A minibinder against a Uma2 family endonuclease

The surface covered by this binder belongs to a Uma2 family endonuclease from Acetobacteraceae. It is made mostly of loops, where several prolines and a tryptophan lie among polar side chains and backbone groups. The binder is helical and 69 residues long. All complexes here are computer models, and every binding outcome is a prediction drawn from them.

Target sequence: MSAALALAPPLTLEEFLAWEPRQDCQYEWDGVQPVAMVGGTYAHAELANRVYDALRAALRGTPCSVIRTDLRVMTAENSRVRYPDLVVTWSPIHPADRTMPAPVFILEVLSETTGATDRGTKRREYAALPSLARYVMLAQDAPIAVVCDRAGSFEERQEHAALELPEFGLTLPLTDLYEGLLPG

Starting binder sequence: MLKEIAKKDNLTDEETVELFRQVFELAANPEEAPLANEVLTILVEKEFKDPAKFRKLIIEGWKKYKAEQ

Structure prediction before any mutation:
């Protein structure tokens, strides 16, 4: 049985960073409180895996690191902690690092629990990352990629035919990406 | 110094490639990684208007770094 103080959530980022590794799941830190990360659907996992596989193949022989969910992304001037579905960097990652250095690309697969407020907040946070070039949100229920990039001041643009990542030499037709994952 | 050079408005492609090479050289030392990341950030902001060119230049910088090892 935990003491009452052991049950209290962390009140600061510093307390959160010490507290989170002792938990049995990942938590984001929204600037105020920890938020537990919940599991997703098969489609959520498989879409992220398919993009991961394509990026790993395209980036073979380069120093780029493509990471699923397990490294912290510090946002909002290092005051918040996020775990996007996929992150890419050109910077070296040391084996003991817990934080993603200089993210260049972030992808998230939208879940049924993602609210419009949450979506807008995360987009603004990622857009403020100085190194970030592109942020992509994949719908689960339709072959739609919502793309935000630095050239467009991170305004949302919907793509219905392909996810184009010219910075990685990669084009992913959405019909291929979503094959077997849509209802009906 | 490197940050100031990276911020210049009139960098040639060859100068940009050299800056990327220096980013990789700095990043190899953990104590210099923060500076490497700052320079990389400046270059992403400037070069991402043409992402295919960004890819070409950063890969050339990487290859140049590896050739000098």
């Amino acid at each position: 049985m935990s003491a009452a103080l052991a049950l209290a959530p962390p009140l600061t980022l510093e307390e959160f960073l010490a507290w989170e590794p002792r938990q049995d799941c990942q938590y984001e830190w929204d600037g105020v409180q920890p938020v537990a990360m919940v599991g997703g659907t098969y489609a959520h996992a498989e879409l992220a895996n398919r993009v991961y596989d394509a990026l790993r193949a395209a980036l073979r022989g380069t120093p780029c690191s493509v990471i699923r969910t397990d490294l912290r992304v510090m946002t909002a001037e290092n005051s918040r902690v996020r775990y996007p579905d996929l992150v890419v960097t050109w910077s070296p990652i040391h084996p003991a690092d817990r934080t993603m250095p200089a993210p260049v690309f972030i992808l998230e697969v939208l879940s049924e629990t993602t609210g419009a407020t949450d979506r807008g907040t995360k987009r603004r946070e990622y857009a403020a990352l100085p190194s970030l070039a592109r942020y992509v949100m994949l719908a689960q229920d339709a072959p739609i990629a919502v793309v935000c990039d630095r050239a467009g001041s991170f305004e949302e643009r919907q793509e219905h035919a392909a996810l184009e990542l010219p910075e990685f030499g990669l084009t992913l037709p959405l019909t291929d990406l979503y094959e077997g994952l849509l209802p009906g | 110094m490197l940050k100031e050079i990276a911020k210049k408005d009139n960098l040639t492609d060859e100068e940009t490639v050299e800056l990327f090479r220096q980013v990789f050289e700095l990043a190899a030392n953990p104590e210099e990684a923060p500076l490497a990341n700052e320079v990389l950030t400046i270059l992403v902001e400037k070069e991402f208007k043409d992402p295919a060119k960004f890819r070409k230049l950063i890969i050339e910088g990487w290859k140049k770094y590896k050739a000098e090892q």

At the outset, the binder's Phe24 and Trp62 rest against target Pro63, and its third helix runs past target Ser91, Pro130 and Ala133. Binder Phe48, in a loop, leads into the fourth helix, which meets target Trp90 and the stretch from Pro166 to Gly169. Each design is built from, and compared with, the best so far, called the incumbent.

The design V44R+E45Q+R55K is predicted to destabilize the complex severely, and no reliable binding pose emerges. In the incumbent, binder Val44 touches target Ala133, Glu45 grazes target Arg150, and Arg55 lies along target Glu167, Phe168 and Gly169. Lysine keeps arginine's charge but lacks its flat guanidinium group, which may matter, though no edit can be blamed alone.

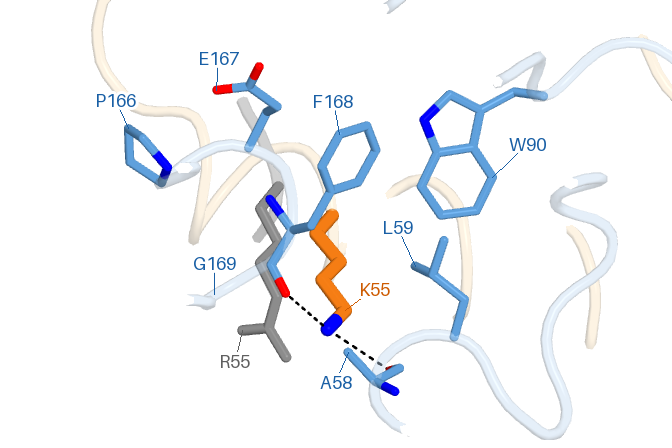
R55K near target Glu167, Phe168 and Gly169, with the old side chain gray, the new one orange and target residues blue. The close-ups each come from a single predicted structure, whose polar contacts are dashed; only those that persist from model to model count as bonds in the text.

With V44F+P51V+F54Y, predicted binding is weaker. Binder Phe44 reaches target Trp90, Val104 and Ser131, Val51 keeps the proline's contacts with target Pro166 and Glu167, and Tyr54 only brushes target Trp90. Binder Phe24 shifts from target Trp90 to Pro92, and Phe48 loses target Glu167. The contacts do not clearly explain the decline.

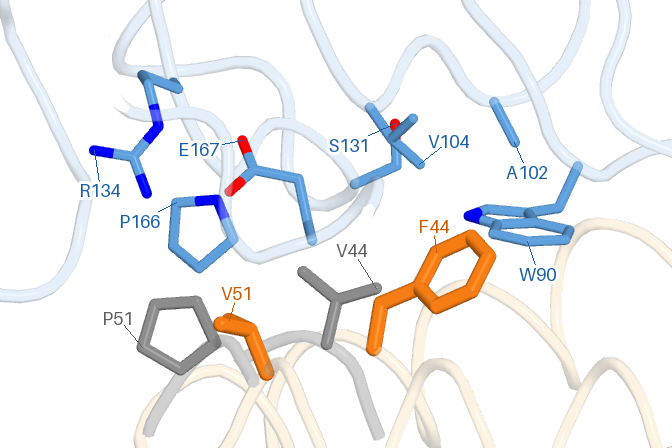
V44F and P51V with target Trp90, Val104, Ser131, Pro166 and Glu167.

For F24Y+W62Q, the predicted effect is strongly negative, leaving the binder's placement uncertain. Both original rings lie against target Pro63, a favorable pairing of aromatic and proline. Tyrosine preserves a ring whereas glutamine removes one, so the loss of binder Trp62 is a plausible cause.

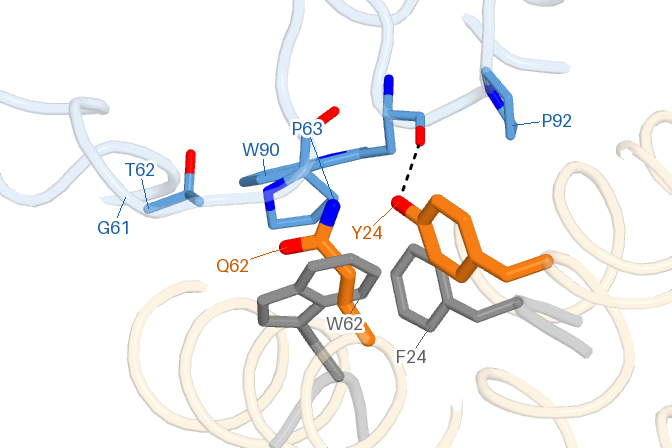
F24Y and W62Q beside target Pro63, Trp90 and Pro92.

V44Q+F54A is predicted to stabilize the complex and becomes the incumbent. Binder Gln44 gives up target Ala133 and only skims Trp90 and Val104, while Ala54 drops the phenylalanine's marginal contacts. The backbone of binder Ala27 gains a hydrogen bond to target His94, and Leu40 meets target Ser91. Binder Phe24 and Phe48 shift as they did with V44F+P51V+F54Y. The helices may seat better, but the credit belongs to the pair of edits.

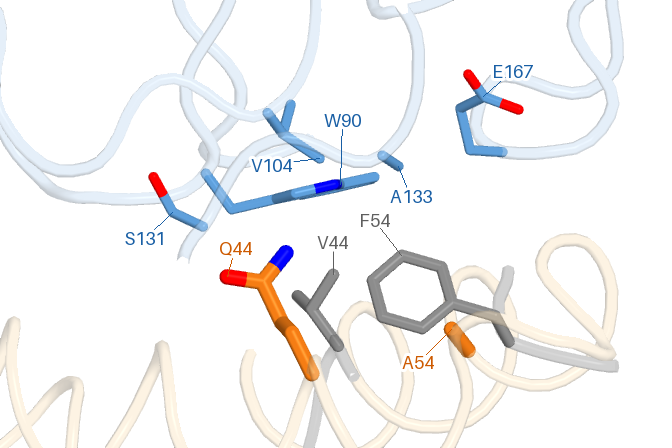
V44Q and F54A with target Trp90, Val104, Ala133 and Glu167.

N37D leaves predicted binding essentially unchanged and is not kept. Binder Asn37 and Asp37 both hydrogen bond to target Ser91, whose hydroxyl can donate to either an amide or a carboxylate.

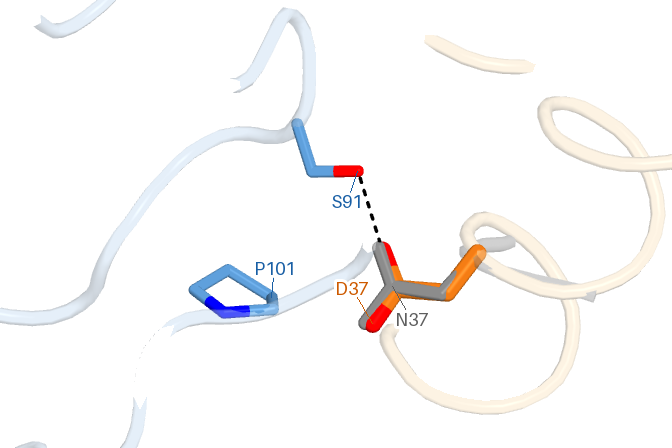
N37D beside target Ser91 and Pro101.

A52Y makes predicted binding much weaker, with no convincing pose. Binder Ala52, on the fourth helix, has only a glancing contact with target Pro166. That leaves little to lose, so the trouble presumably lies in what the tyrosine adds.

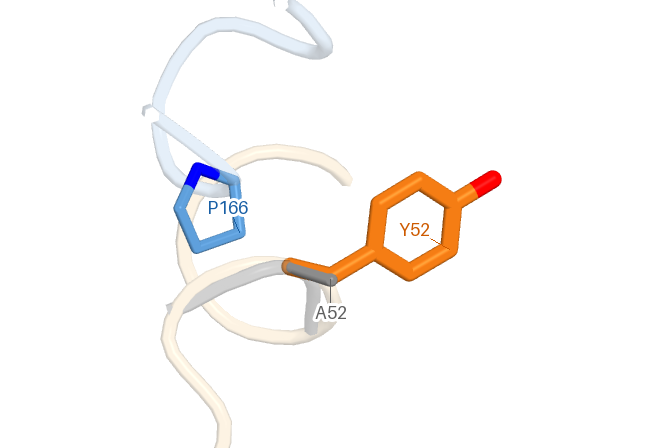
A52Y near target Pro166, with the variant laid onto the incumbent's pose.

The predicted effect of A27P+L40K+R55E is sharply negative, and the model finds no dependable arrangement. Each edit has a possible cost. Proline at binder position 27 can distort the helix that meets target Pro92 and His94. Lys40 brings a charge where leucine lay against target Trp90 and Ser91, and Glu55 sets an acid beside target Glu167.

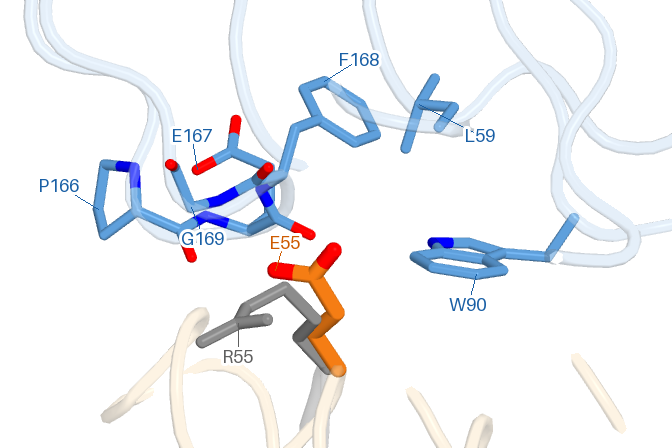
R55E near target Glu167, Phe168 and Gly169, with the variant laid onto the incumbent's pose.

K49W is predicted to destabilize the complex greatly, leaving no trustworthy pose. Binder Lys49 sits in the loop beside Phe48 and scarcely reaches target Ala151. A rigid indole may crowd this edge or disturb the loop, though the contacts cannot say which.

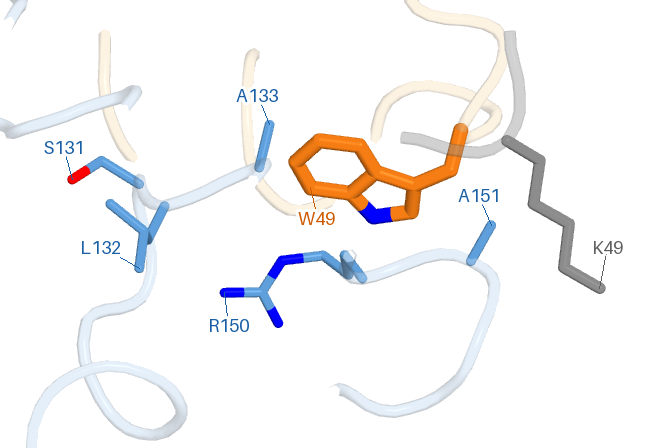
K49W near target Arg150 and Ala151.

With F24L+E45Q+I59T, predicted binding is far weaker and the pose is unresolved. Leucine removes the binder ring that lies on target Pro63 and Pro92, and threonine puts a smaller, more polar group where Ile59 met target Thr62 and Trp90. These look costlier than changing binder Glu45, which only grazes target Pro130, but that is an inference.

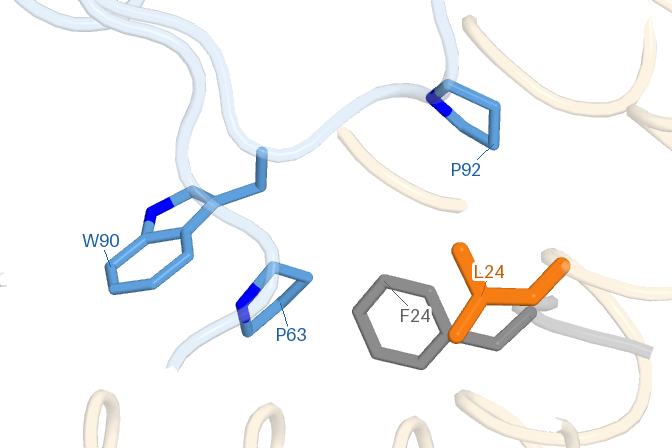
F24L among target Pro63, Trp90 and Pro92.

P51N+R55M+I58Q also has a large negative predicted effect, with no credible placement. All three edits alter the fourth helix's binding face, where Pro51 meets target Pro166 and Glu167, Arg55 meets target Glu167 through Gly169, and Ile58 meets target Trp90. Two nonpolar side chains turn polar and a positive charge beside an acid disappears, any of which could hurt.

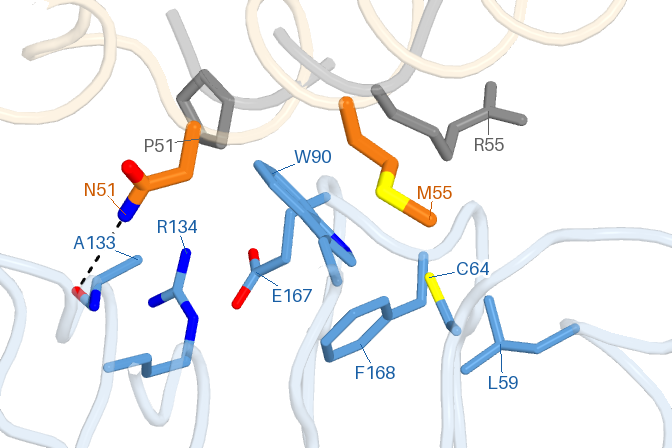
R55M and P51N with target Trp90, Glu167 and Phe168.

Under A52K, predicted binding falls steeply, and the binder has no well-defined position. Flexible, charged lysine fares like aromatic tyrosine at this site next to target Pro166. Their shared feature is size, which suggests that binder position 52 has little room.

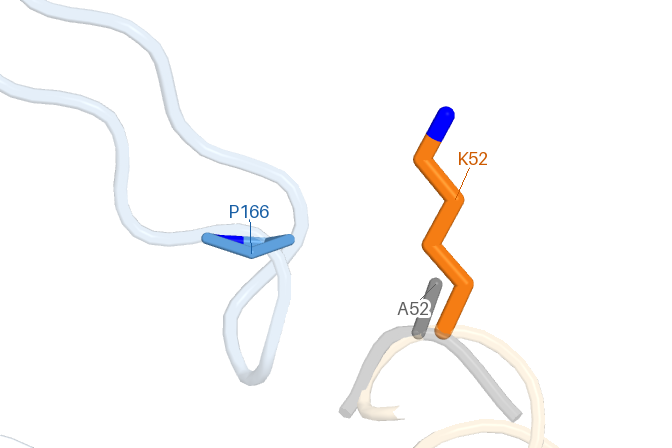
A52K beside target Pro166.

F24Y alone is predicted to stabilize the complex greatly and becomes the incumbent. The ring stays on target Pro63 and Pro92, while the tyrosine adds a hydrogen bond to the backbone of target Trp90, a likely source of the gain. Binder Gln44 now bonds to the backbone of target Ser131 and Phe48 reaches target Val104, although the bond from Ala27 to target His94 is among the contacts lost. The result points to W62Q as the liability in the earlier pair, though the background has since changed.

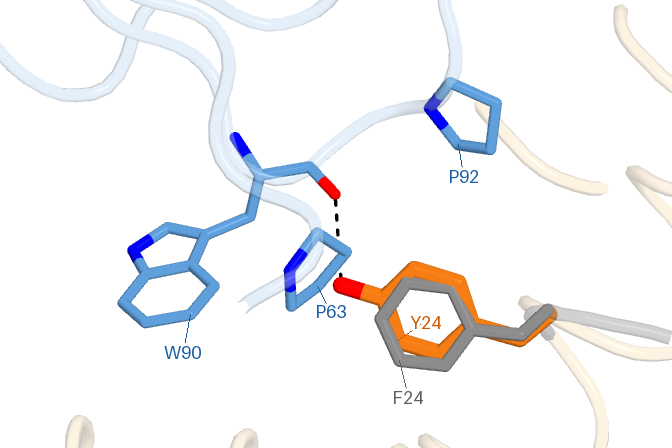
F24Y with target Pro63, Trp90 and Pro92.

For Q44M, the predicted effect is negative. Binder Met44 lies against target Val104 and Ser131 but cannot reproduce the amide's hydrogen bond to the Ser131 backbone. As with phenylalanine here, added nonpolar contact comes with a poorer prediction, so a neutral polar group appears to suit the site better.

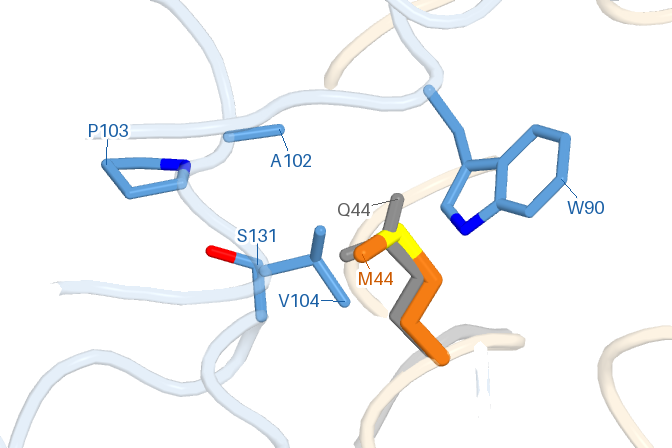
Q44M near target Val104 and Ser131.

Y24F+E45Q+K49A has a roughly neutral predicted effect, and the incumbent stays. Binder Phe24 keeps both target prolines but loses the bond to target Trp90, and Ala49 lets go of target Arg150. Binder Gln45 bonds to the backbone of target Pro130, as Glu45 did through its own backbone. Binder Ala27 regains target His94, Phe48 moves from target Val104 to Ser131 and Leu132, and Gln44 loses target Ser131. The other edits may offset the missing hydroxyl, which is evidently not indispensable.

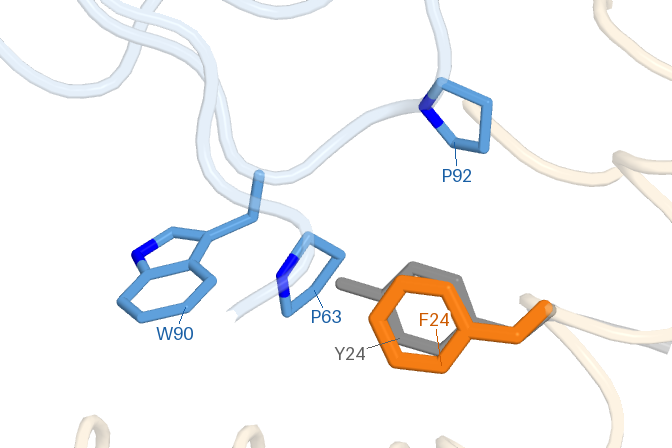
Y24F with target Pro63, Trp90 and Pro92.

With N37D+E45Q+E47L, predicted binding is stronger, and the design becomes the incumbent. Binder Asp37 keeps the bond to target Ser91, Gln45 bonds to the backbone of target Pro130, and position 47 has no lasting target contact before or after. Binder Phe48 trades target Val104 for Ser131, Leu132 and Arg150, while Gln44 loses target Ser131. Since N37D was neutral earlier, the other two edits are likelier contributors, but neither is tested alone.

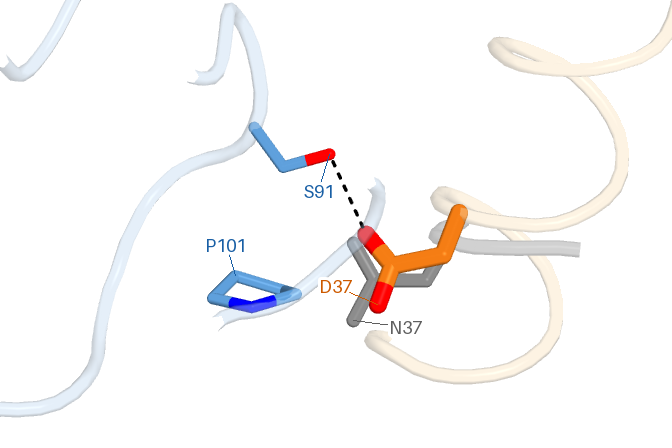
N37D next to target Ser91 and Pro101.

This design is the best overall, carrying F24Y+N37D+V44Q+E45Q+E47L+F54A. Its interface is modeled with confidence, and its predicted binding is much stronger than that of the starting binder.

Final binder sequence: MLKEIAKKDNLTDEETVELFRQVYELAANPEEAPLADEVLTILQQKLFKDPAKARKLIIEGWKKYKAEQ

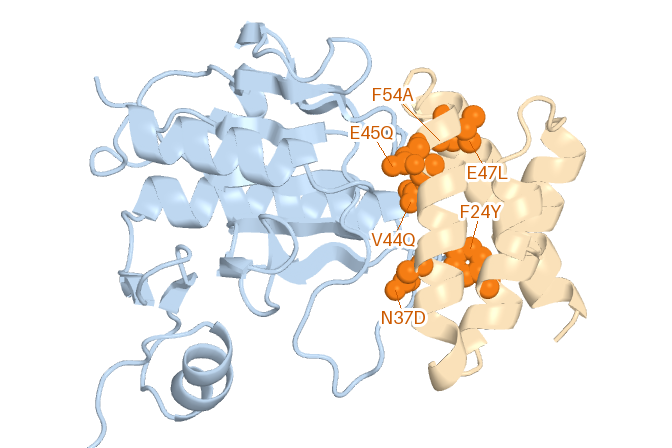
The whole final complex, with the target pale blue, the binder pale orange and side chains that differ from the start as orange spheres.

On this target, the predictions favor aromatic rings against the prolines: tyrosine at binder position 24, which also bonds to the target Trp90 backbone, and tryptophan at 62. They favor nonpolar side chains at binder 40, 58 and 59 around target Trp90, phenylalanine at 48 against target Ser131 through Ala133, and Pro51 and Arg55 beside target Glu167. Most of these preferences rest on contacts and combined edits. Polar groups serve at binder 37, where asparagine or aspartate pairs with target Ser91, and at 45, where glutamine meets the target Pro130 backbone. Glutamine is also preferred at binder 44, even without a lasting hydrogen bond. The clearest things to avoid are large side chains at binder 52, tryptophan at 49 and methionine in place of Gln44.